Design review of an antibody Fv against a Kocuria MoaD/ThiS family protein

The target is a MoaD/ThiS family protein from Kocuria: MTVHYFAAAKAARGVETEELDISDLGNGSPTTLADVLAHLGSAHTEGRASGKTLTEVFARCTFLVDGTSSRREDAVPSTGRLDIMPPFAGG

The starting antibody Fv is: VH: QVQLQQPGTELVNPGASLKMSCKTSGYTDTDYYVHWVKQTPGQGLEWIGAIDLEDGEISYSQKFKGKATLTTDTSSSTAYMQLSSLTSEDSAVYYCARSGRWALAYWGQGTSVTVSS VL: QIVLTQSPSSLAVSVGEKVTLSCKSSQSGADNSPYRNLLAWYQQKSGRSPKLLLHWASKLESGVPDRFTGSGSGTDFTLTISSVKAEDLAVYYCQQIYEYTMTFGGGTKLEIK

The predicted pose of the binder on its target:
Amino acid sequence: MTVHYFAAAKAARGVETEELDISDLGNGSPTTLADVLAHLGSAHTEGRASGKTLTEVFARCTFLVDGTSSRREDAVPSTGRLDIMPPFAGG
Amino acid sequence: QVQLQQPGTELVNPGASLKMSCKTSGYTDTDYYVHWVKQTPGQGLEWIGAIDLEDGEISYSQKFKGKATLTTDTSSSTAYMQLSSLTSEDSAVYYCARSGRWALAYWGQGTSVTVSS
Amino acid sequence: QIVLTQSPSSLAVSVGEKVTLSCKSSQSGADNSPYRNLLAWYQQKSGRSPKLLLHWASKLESGVPDRFTGSGSGTDFTLTISSVKAEDLAVYYCQQIYEYTMTFGGGTKLEIK
């Protein structure tokens, strides 16, 4: 799965894109968006966007999985694209 | 439900400054920005800028840098816009608005500003 | 800086006619950013605040009649009213967000004969 970070999410993560293997994040269940976000937030704790950690930025974001708005409880595919979009790109 | 309250009318002298309020109530869980929009009589809408009610982060339109100053009082959920060095070109209706789904879903009734000679 | 160009600037039609309004963005259409489709349409009746009709180019707001449809992506967007009603007398604005900026088009005035 390719992850794309925009605006404040890019600032907090420090990269624009990364490849992520999500196969084990669901602990035997289908991996959800929540599992992916928890993993990314716990793996990348040092970056800041206007004083906010990546996890804090996620709380305000819209998430697109292959161009479709997704909820945290939705299962995500092992391939495809995740776009992490802060509201109004302020930052 | 989200509501935005603005004063209705302001009459001001040229060269003065004016600070206007936008009191918000209700909550959107996706967006904390208050946007400001100018509309001159018979003309279109112009975005002035936006301020984040939570952390005070600001974005300005290039045209309005130096003319408009945005502030917020988080404890009262009120955004403010100050216009400086008023001229007749500043006579307009000024809206505050909030986003709901990446667009301005909630609008105040507007403040009509008249800069008299 | 994004510039939104709306056309026509005004038009008059009869009730029941189909109307198509254009909004063209100066933003490059080659960018695959999801922000390129953050285009909204507003209706403003005289003496009233603008009302959001559509966001994400084509997504209809709750309570907006389905005779309003939006289409396009990238740089060329349209608002279509399939069968105009007298209550559709208004100025229509497009608006785009890209990163840290928001821009409105110049508006299209729709009059009813």

The site combines a patch of target strands (F6, T62, L64, D83 and M85), the basic residues K52 and R60, and the tail from P86 to G91. In the starting design, light-chain loops and heavy-chain W102 cover the strands, acidic heavy-chain residues pair with the basic ones, and both chains surround F88. Every statement about binding here comes from computed structures and outcomes, not from measurement.

Numbering is sequential along each chain. Antibody residues are marked heavy-chain or light-chain, and unmarked residues belong to the target. Each step is made on, and compared with, the best design so far, called the template.

Step 1 is heavy-chain D31P+A50W+D52E. Heavy-chain D31 grazes P87, heavy-chain A50 has no lasting contact, and heavy-chain D52 forms a salt bridge with R60. The binder bearing these swaps is predicted to underperform the template. It cannot be placed reliably on the target, so a stiffer loop, added bulk and a displaced charge all remain possible causes.

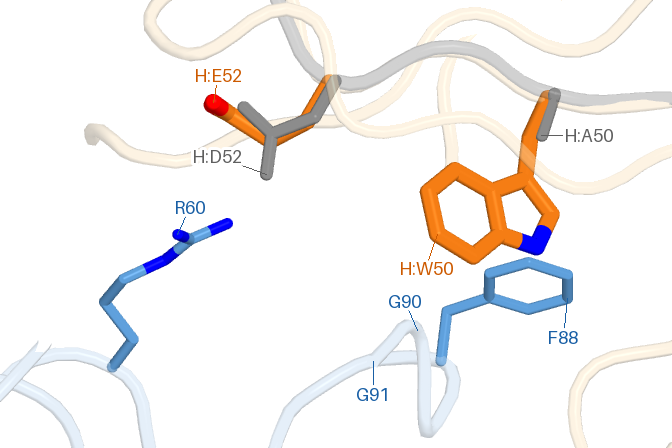
Heavy-chain A50W+D52E laid onto the template's pose near R60, F88, G90 and G91, with old side chains gray, new ones orange and target residues blue. These views use one predicted model apiece and draw its polar contacts as dashes; the text counts only contacts that most of the models share.

Step 2 is light-chain N32W, in CDR-L1, where the asparagine just reaches R81. The swap leaves predicted binding about as it is, and is not kept. The tryptophan lies against R81 and heavy-chain Y33 gains P87, while light-chain Y100 loses G90. An aromatic ring suits an arginine neighbor, but the gains and losses may cancel.

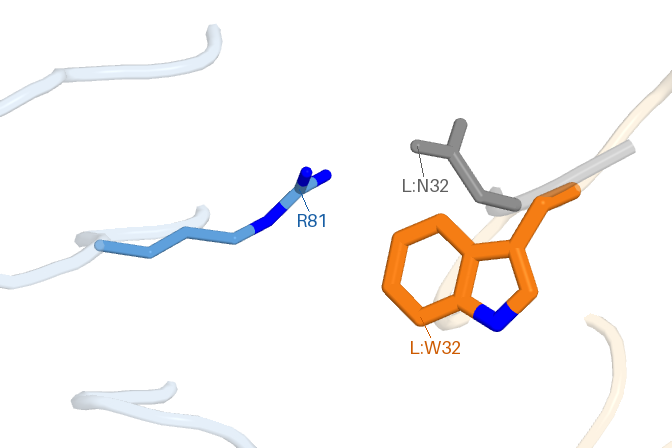
Light-chain N32W beside R81.

Step 3 combines heavy-chain D31V+E54F with light-chain S33E. The aspartate brushes P87, the glutamate forms a salt bridge with R60, and the serine skims F6. Under these swaps, predicted affinity moves downward. No dependable pose emerges. Removing a charged partner of R60 is a plausible cost, though it is not tested alone.

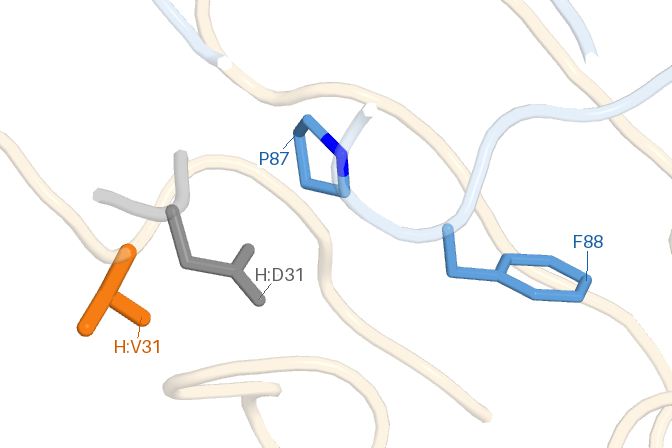
Heavy-chain D31V near P87 and F88.

Step 4 is light-chain Y35M. This CDR-L1 tyrosine rests on F6 and M85 and hydrogen-bonds to the P86 backbone. Modelled binding, given the swap, stays about level, and the template stands. Methionine keeps only M85, while light-chain Y100 picks up F88 and a bond to the P86 backbone and releases G90. The tyrosine seems replaceable, perhaps because its neighbor compensates.

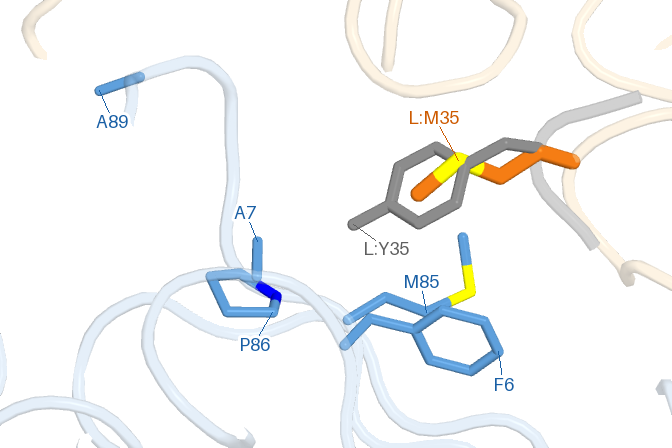
Light-chain Y35M with F6, A7, M85, P86 and A89.

Step 5 is light-chain Y35R+Y100P+T101W. Besides the same tyrosine over F6 and M85, it replaces two CDR-L3 residues: a tyrosine that runs along A89 to G91 and bonds to the G91 backbone, and a threonine at the fringe of F88. The predicted call is reduced binding. The pose is uncertain, but a charge on a nonpolar patch and the loss of a ring along the tail could each hurt.

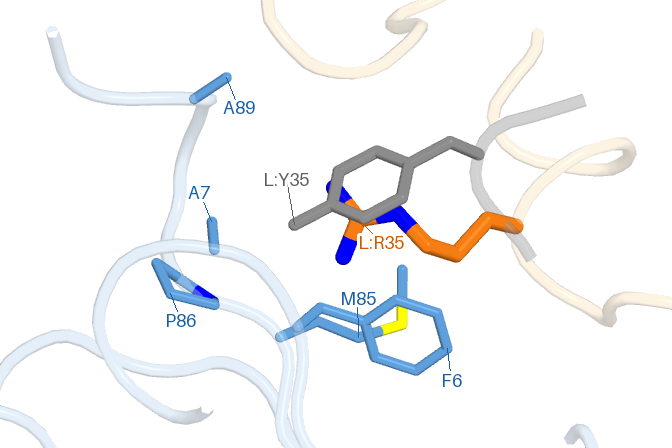
Light-chain Y35R near F6, M85 and P86.

Step 6 is light-chain Y35S+M102K, replacing the tyrosine on F6 and M85 and a CDR-L3 methionine against F88. The pair is computed to be affinity-reducing. There is no trustworthy pose to inspect. Both swaps put polar groups where the target is hydrophobic, which may explain the loss.

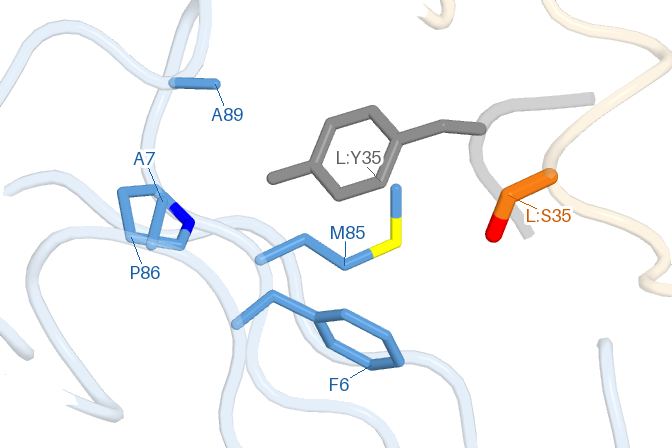
Light-chain Y35S laid onto the template's pose near F6, M85 and P86.

Step 7 joins heavy-chain D31S to light-chain Y35L+T101I. The tyrosine meets F6, M85 and P86, while the aspartate and threonine only graze P87 and F88, respectively. This binder is predicted to fall short of the template. Its placement is unresolved and the cause unclear. Since methionine is tolerated in place of the tyrosine, the similarly nonpolar leucine cannot simply be blamed.

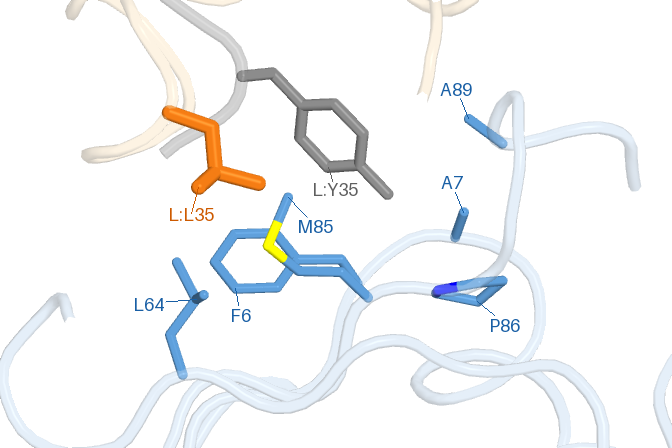
Light-chain Y35L laid onto the template's pose near F6, L64, M85 and P86.

Step 8 is heavy-chain S99E, at a CDR-H3 serine with no persistent target contact. The swap strengthens predicted binding and enters the template. Glutamate reaches F88, heavy-chain Y33 gains P87, and light-chain Y100 trades A89 for F88 and a bond to the P86 backbone. Light-chain Y35 gives up its own P86 bond and its contact with F6. Because F88 is uncharged, the benefit probably comes from the longer side chain and the rearrangement around it.

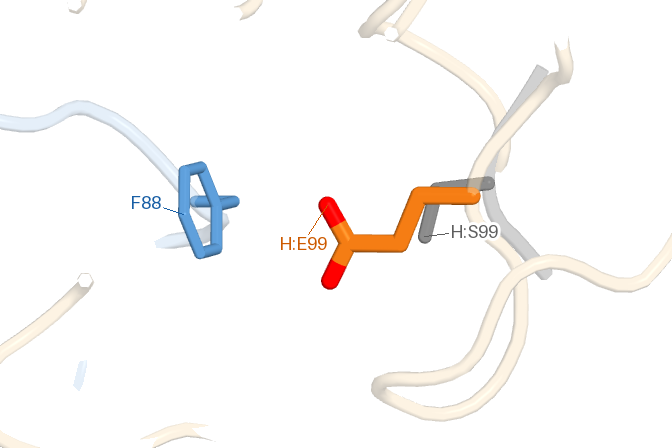
Heavy-chain S99E beside F88.

Step 9 pairs heavy-chain R101N with light-chain I97T. The CDR-H3 arginine has no stable contact, whereas the CDR-L3 isoleucine presses against F88. Under this pair, predicted affinity moves sharply downward. No reliable pose results. A smaller, more polar wall beside F88 is a reasonable suspect, but the swaps are not separated.

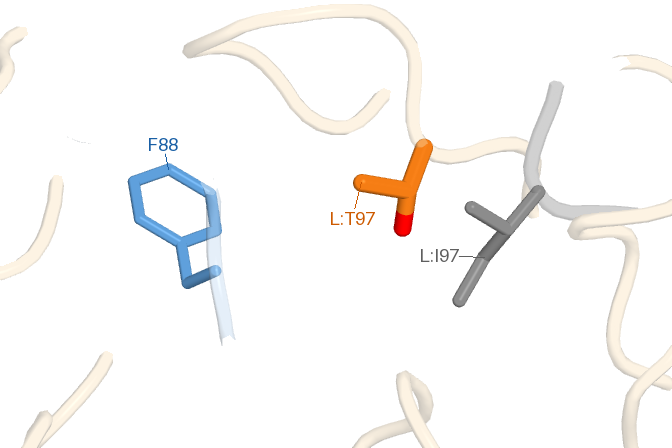
Light-chain I97T beside F88.

Step 10 pairs heavy-chain Y32E with light-chain W56F. The CDR-H1 tyrosine lies against R60, and the CDR-L2 tryptophan covers L64. Given these swaps, modelled binding drops. The glutamate hardly reaches R60, the phenylalanine only brushes T62, and heavy-chain E99 loses F88. The large rings may supply coverage that neither a complementary charge nor a smaller ring replaces.

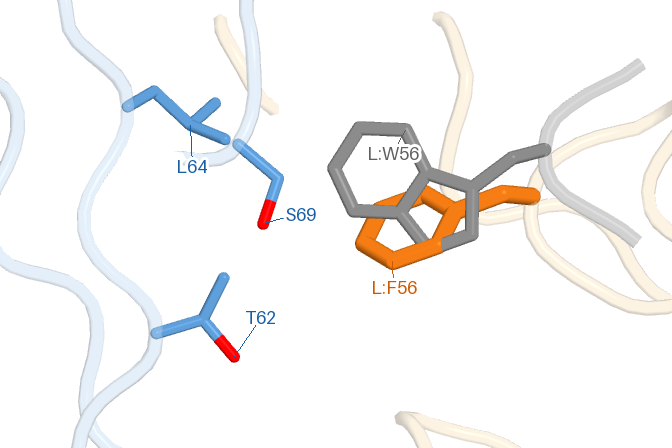
Light-chain W56F with T62, L64 and S69.

Step 11 is light-chain Y35F+K59Q. The tyrosine now touches only M85, and the CDR-L2 lysine has no regular target partner. The predicted call is enhanced binding, and both swaps are carried forward. Phenylalanine covers F6 as well as M85, light-chain N32 gains a hydrogen bond from its backbone to R81, and the glutamine stays out of contact. Shedding a hydroxyl that no longer bonds to P86 plausibly suits this nonpolar patch, although an indirect effect of removing the lysine's charge is also possible.

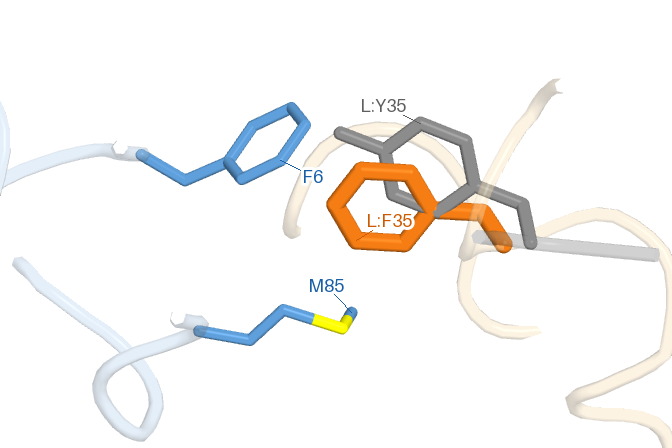
Light-chain Y35F with F6 and M85.

Step 12 is heavy-chain Y33W+V34I+W102L. The CDR-H1 tyrosine touches P87 and F88 and bonds to the F88 backbone, while the valine has no steady partner. The CDR-H3 tryptophan hydrogen-bonds to T62 and spans M85 through F88. The set is computed to be strongly affinity-reducing. Heavy-chain W33 keeps the tyrosine's contacts and adds A89, and heavy-chain E99 engages the tail further, but the leucine holds only M85 and P87. The lost CDR-H3 ring is the likeliest cause.

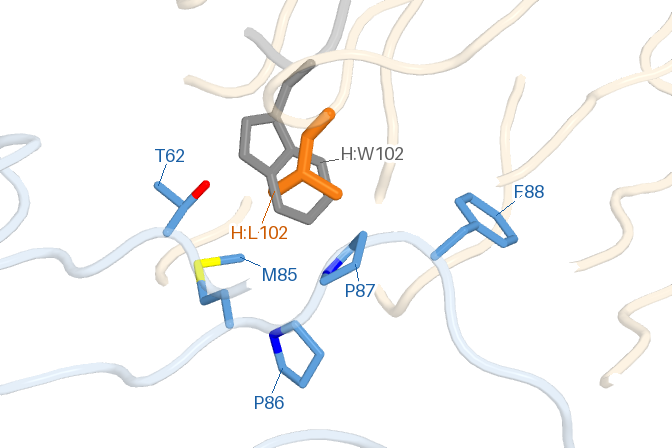
Heavy-chain W102L with T62 and M85 through F88.

Step 13 combines heavy-chain R101N with light-chain Y100R. The old arginine has no settled contact, but the tyrosine now touches F6, A7 and P86 through F88, and bonds to the P86 backbone. The binder bearing both is predicted to underperform the template by a wide margin. The pose shifts, and light-chain R100 retains only F88. New contacts form at A89 and G90, but hydrogen bonds to F88 and R81 disappear. The tyrosine may be what braces the tail against the body of the target.

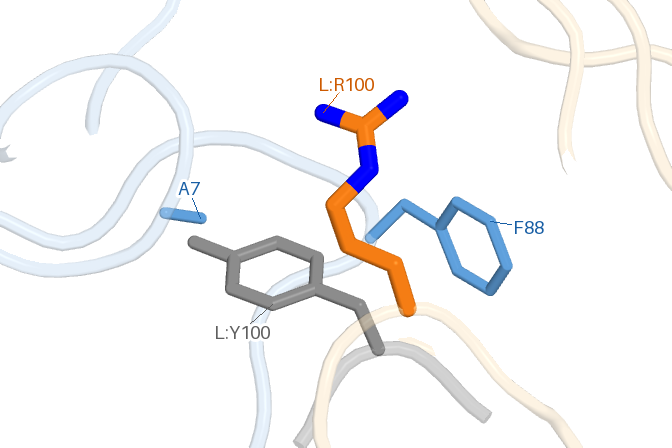
Light-chain Y100R near A7 and F88, with the template laid onto the new pose.

Step 14 is heavy-chain Y33W+H35Y+R101N. In CDR-H1, the tyrosine meets P87 and F88 and bonds to the F88 backbone, and the histidine also adjoins F88. The arginine again has no regular contact. These swaps strengthen predicted binding, and all three join the template. Heavy-chain Y35 takes over the F88 backbone bond and touches F88 and A89, while heavy-chain W33 rests on A89. Framework residue heavy-chain W47 leaves F88 for A89 and G90, bonding to the A89 backbone.

A firmer hold on the tail is the likely benefit, though no single swap can claim it. The new asparagine makes no steady contact, and its presence here suggests that the light-chain swaps drive the losses in steps 9 and 13.

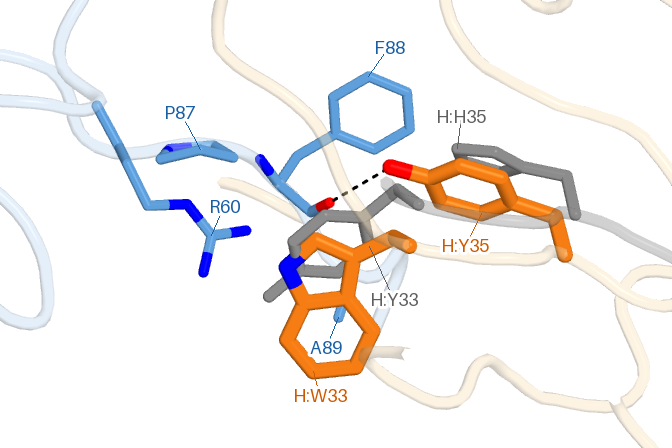
Heavy-chain Y33W+H35Y with R60, P87, F88 and A89.

Step 15 is heavy-chain W102L alone. The tryptophan bonds to T62 and lies across T62, M85, P86 and F88. Given this swap, modelled binding drops steeply. Leucine touches T62, M85, P87 and F88, but its side chain cannot hydrogen-bond. Despite some gains elsewhere, heavy-chain W47 loses its A89 bond and light-chain Y100 its packing against P86. The position appears to need the indole's broad face, its hydrogen-bond donor, or both.

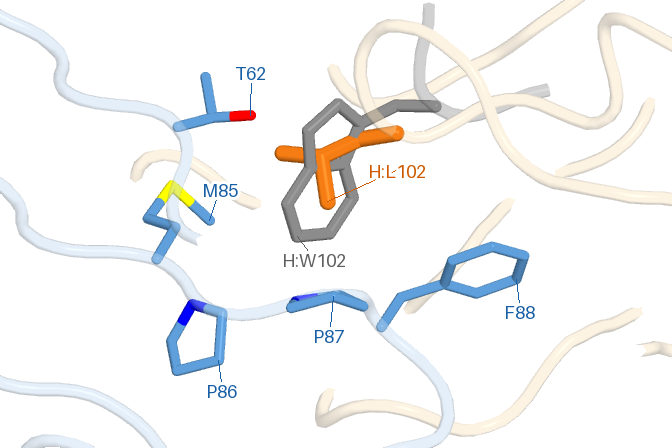
Heavy-chain W102L among T62, M85, P86, P87 and F88.

Step 16 is light-chain Y98R, at a CDR-L3 tyrosine with no sustained target contact. Under the swap, predicted affinity moves far downward. Arginine does not engage the target either, yet heavy-chain Y35 and heavy-chain W47 lose their bonds to the tail backbone, while new contacts appear at G90 and G91. The effect seems indirect, perhaps because the tyrosine supports the shape of the binding loops.

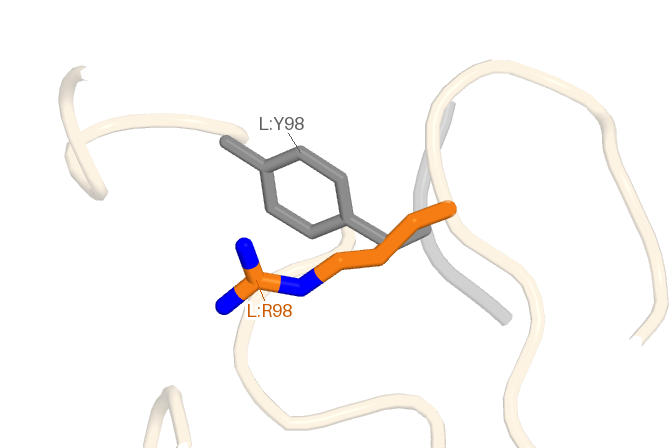
Light-chain Y98R, with no target residue near enough to be drawn.

Step 17 pairs heavy-chain W102L with light-chain Y100R. The tryptophan holds T62, M85, P86 and F88. The tyrosine spans F6, A7 and P86 through F88, with bonds to the P86 and G91 backbones. The predicted call is greatly reduced binding. Leucine loses T62, and arginine bonds to the A89 and G91 backbones without reproducing the ring's packing. Heavy-chain Y35 and heavy-chain W47 also lose their tail bonds. The new polar contacts appear to be poor compensation.

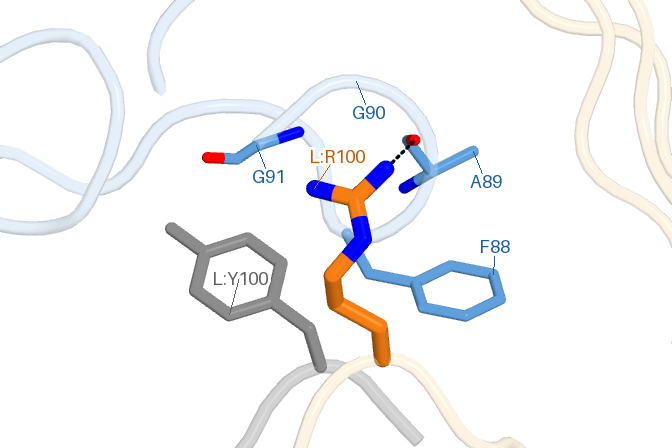
Light-chain Y100R near F88 through G91, with the template laid onto the new pose.

Step 18 pairs heavy-chain W102L with light-chain Y98R, replacing the tryptophan on T62, M85, P86 and F88 and the tyrosine that has no direct partner. The combination is computed to be strongly affinity-reducing. Leucine again lacks the T62 bond, heavy-chain W47 releases A89, and heavy-chain D31 replaces heavy-chain Y32 against R60. Each swap is unfavorable alone, and neither appears to rescue the other.

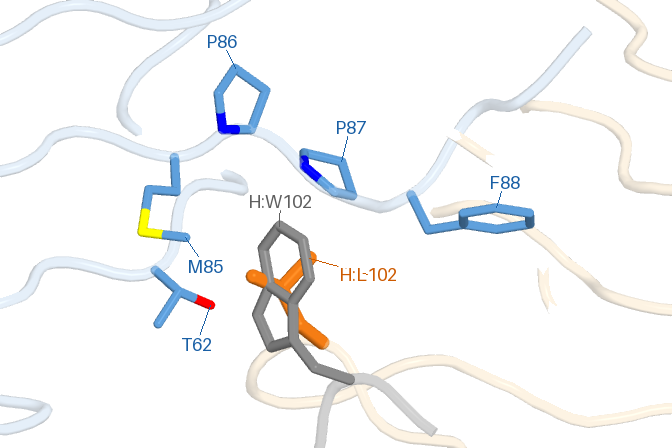
Heavy-chain W102L near T62 and the stretch from M85 to F88.

The best design overall is the template from step 14, which is predicted to bind far better than the start and has a confidently modelled interface. It carries heavy-chain Y33W+H35Y+S99E+R101N and light-chain Y35F+K59Q.

Its sequence is: VH: QVQLQQPGTELVNPGASLKMSCKTSGYTDTDYWVYWVKQTPGQGLEWIGAIDLEDGEISYSQKFKGKATLTTDTSSSTAYMQLSSLTSEDSAVYYCAREGNWALAYWGQGTSVTVSS VL: QIVLTQSPSSLAVSVGEKVTLSCKSSQSGADNSPFRNLLAWYQQKSGRSPKLLLHWASQLESGVPDRFTGSGSGTDFTLTISSVKAEDLAVYYCQQIYEYTMTFGGGTKLEIK

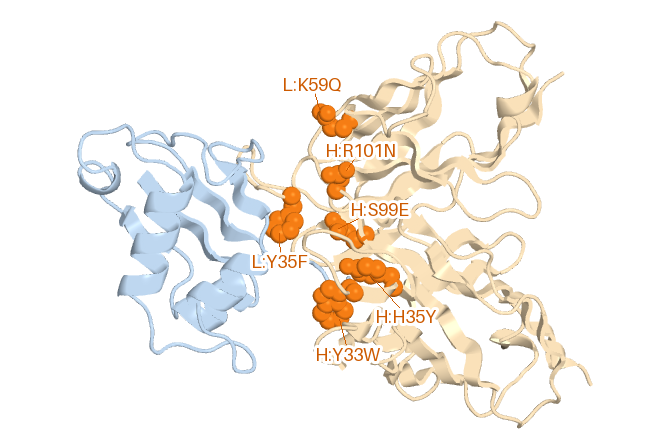
The whole final complex, with the target pale blue, the binder pale orange and side chains that differ from the start as orange spheres.

The predictions favor a binder that encloses F88 and hydrogen-bonds to the backbone of the tail, whose glycines offer no side chains to grip. Heavy-chain W102 has the clearest support, as a large ring that links T62 to the tail. Light-chain Y100 appears to do similar work from F6 and A7. Around F88, the models favor nonpolar side chains at light-chain 97 and 102 and the reach of glutamate at heavy-chain 99, the only gain traced to a single swap. Aromatics at heavy-chain 33, 35 and 47 extend the hold along the tail, with the latter two supplying hydrogen bonds.

On the strands, the favored surface is hydrophobic, with light-chain P34 and light-chain F35 over F6 and M85, and light-chain W56 over L64. Acidic residues at heavy-chain 52 and 54 pair with R60, flanked by heavy-chain Y32, and heavy-chain D55 pairs with K52.

The predictions argue most directly against leucine at heavy-chain 102 and arginine at light-chain 98, even though the latter position makes no steady target contact. With less certainty, because the swaps come in groups, they also disfavor polar or charged replacements at light-chain 35, 97 and 102, removal of the ring at light-chain 100, and disturbance of the residues around R60.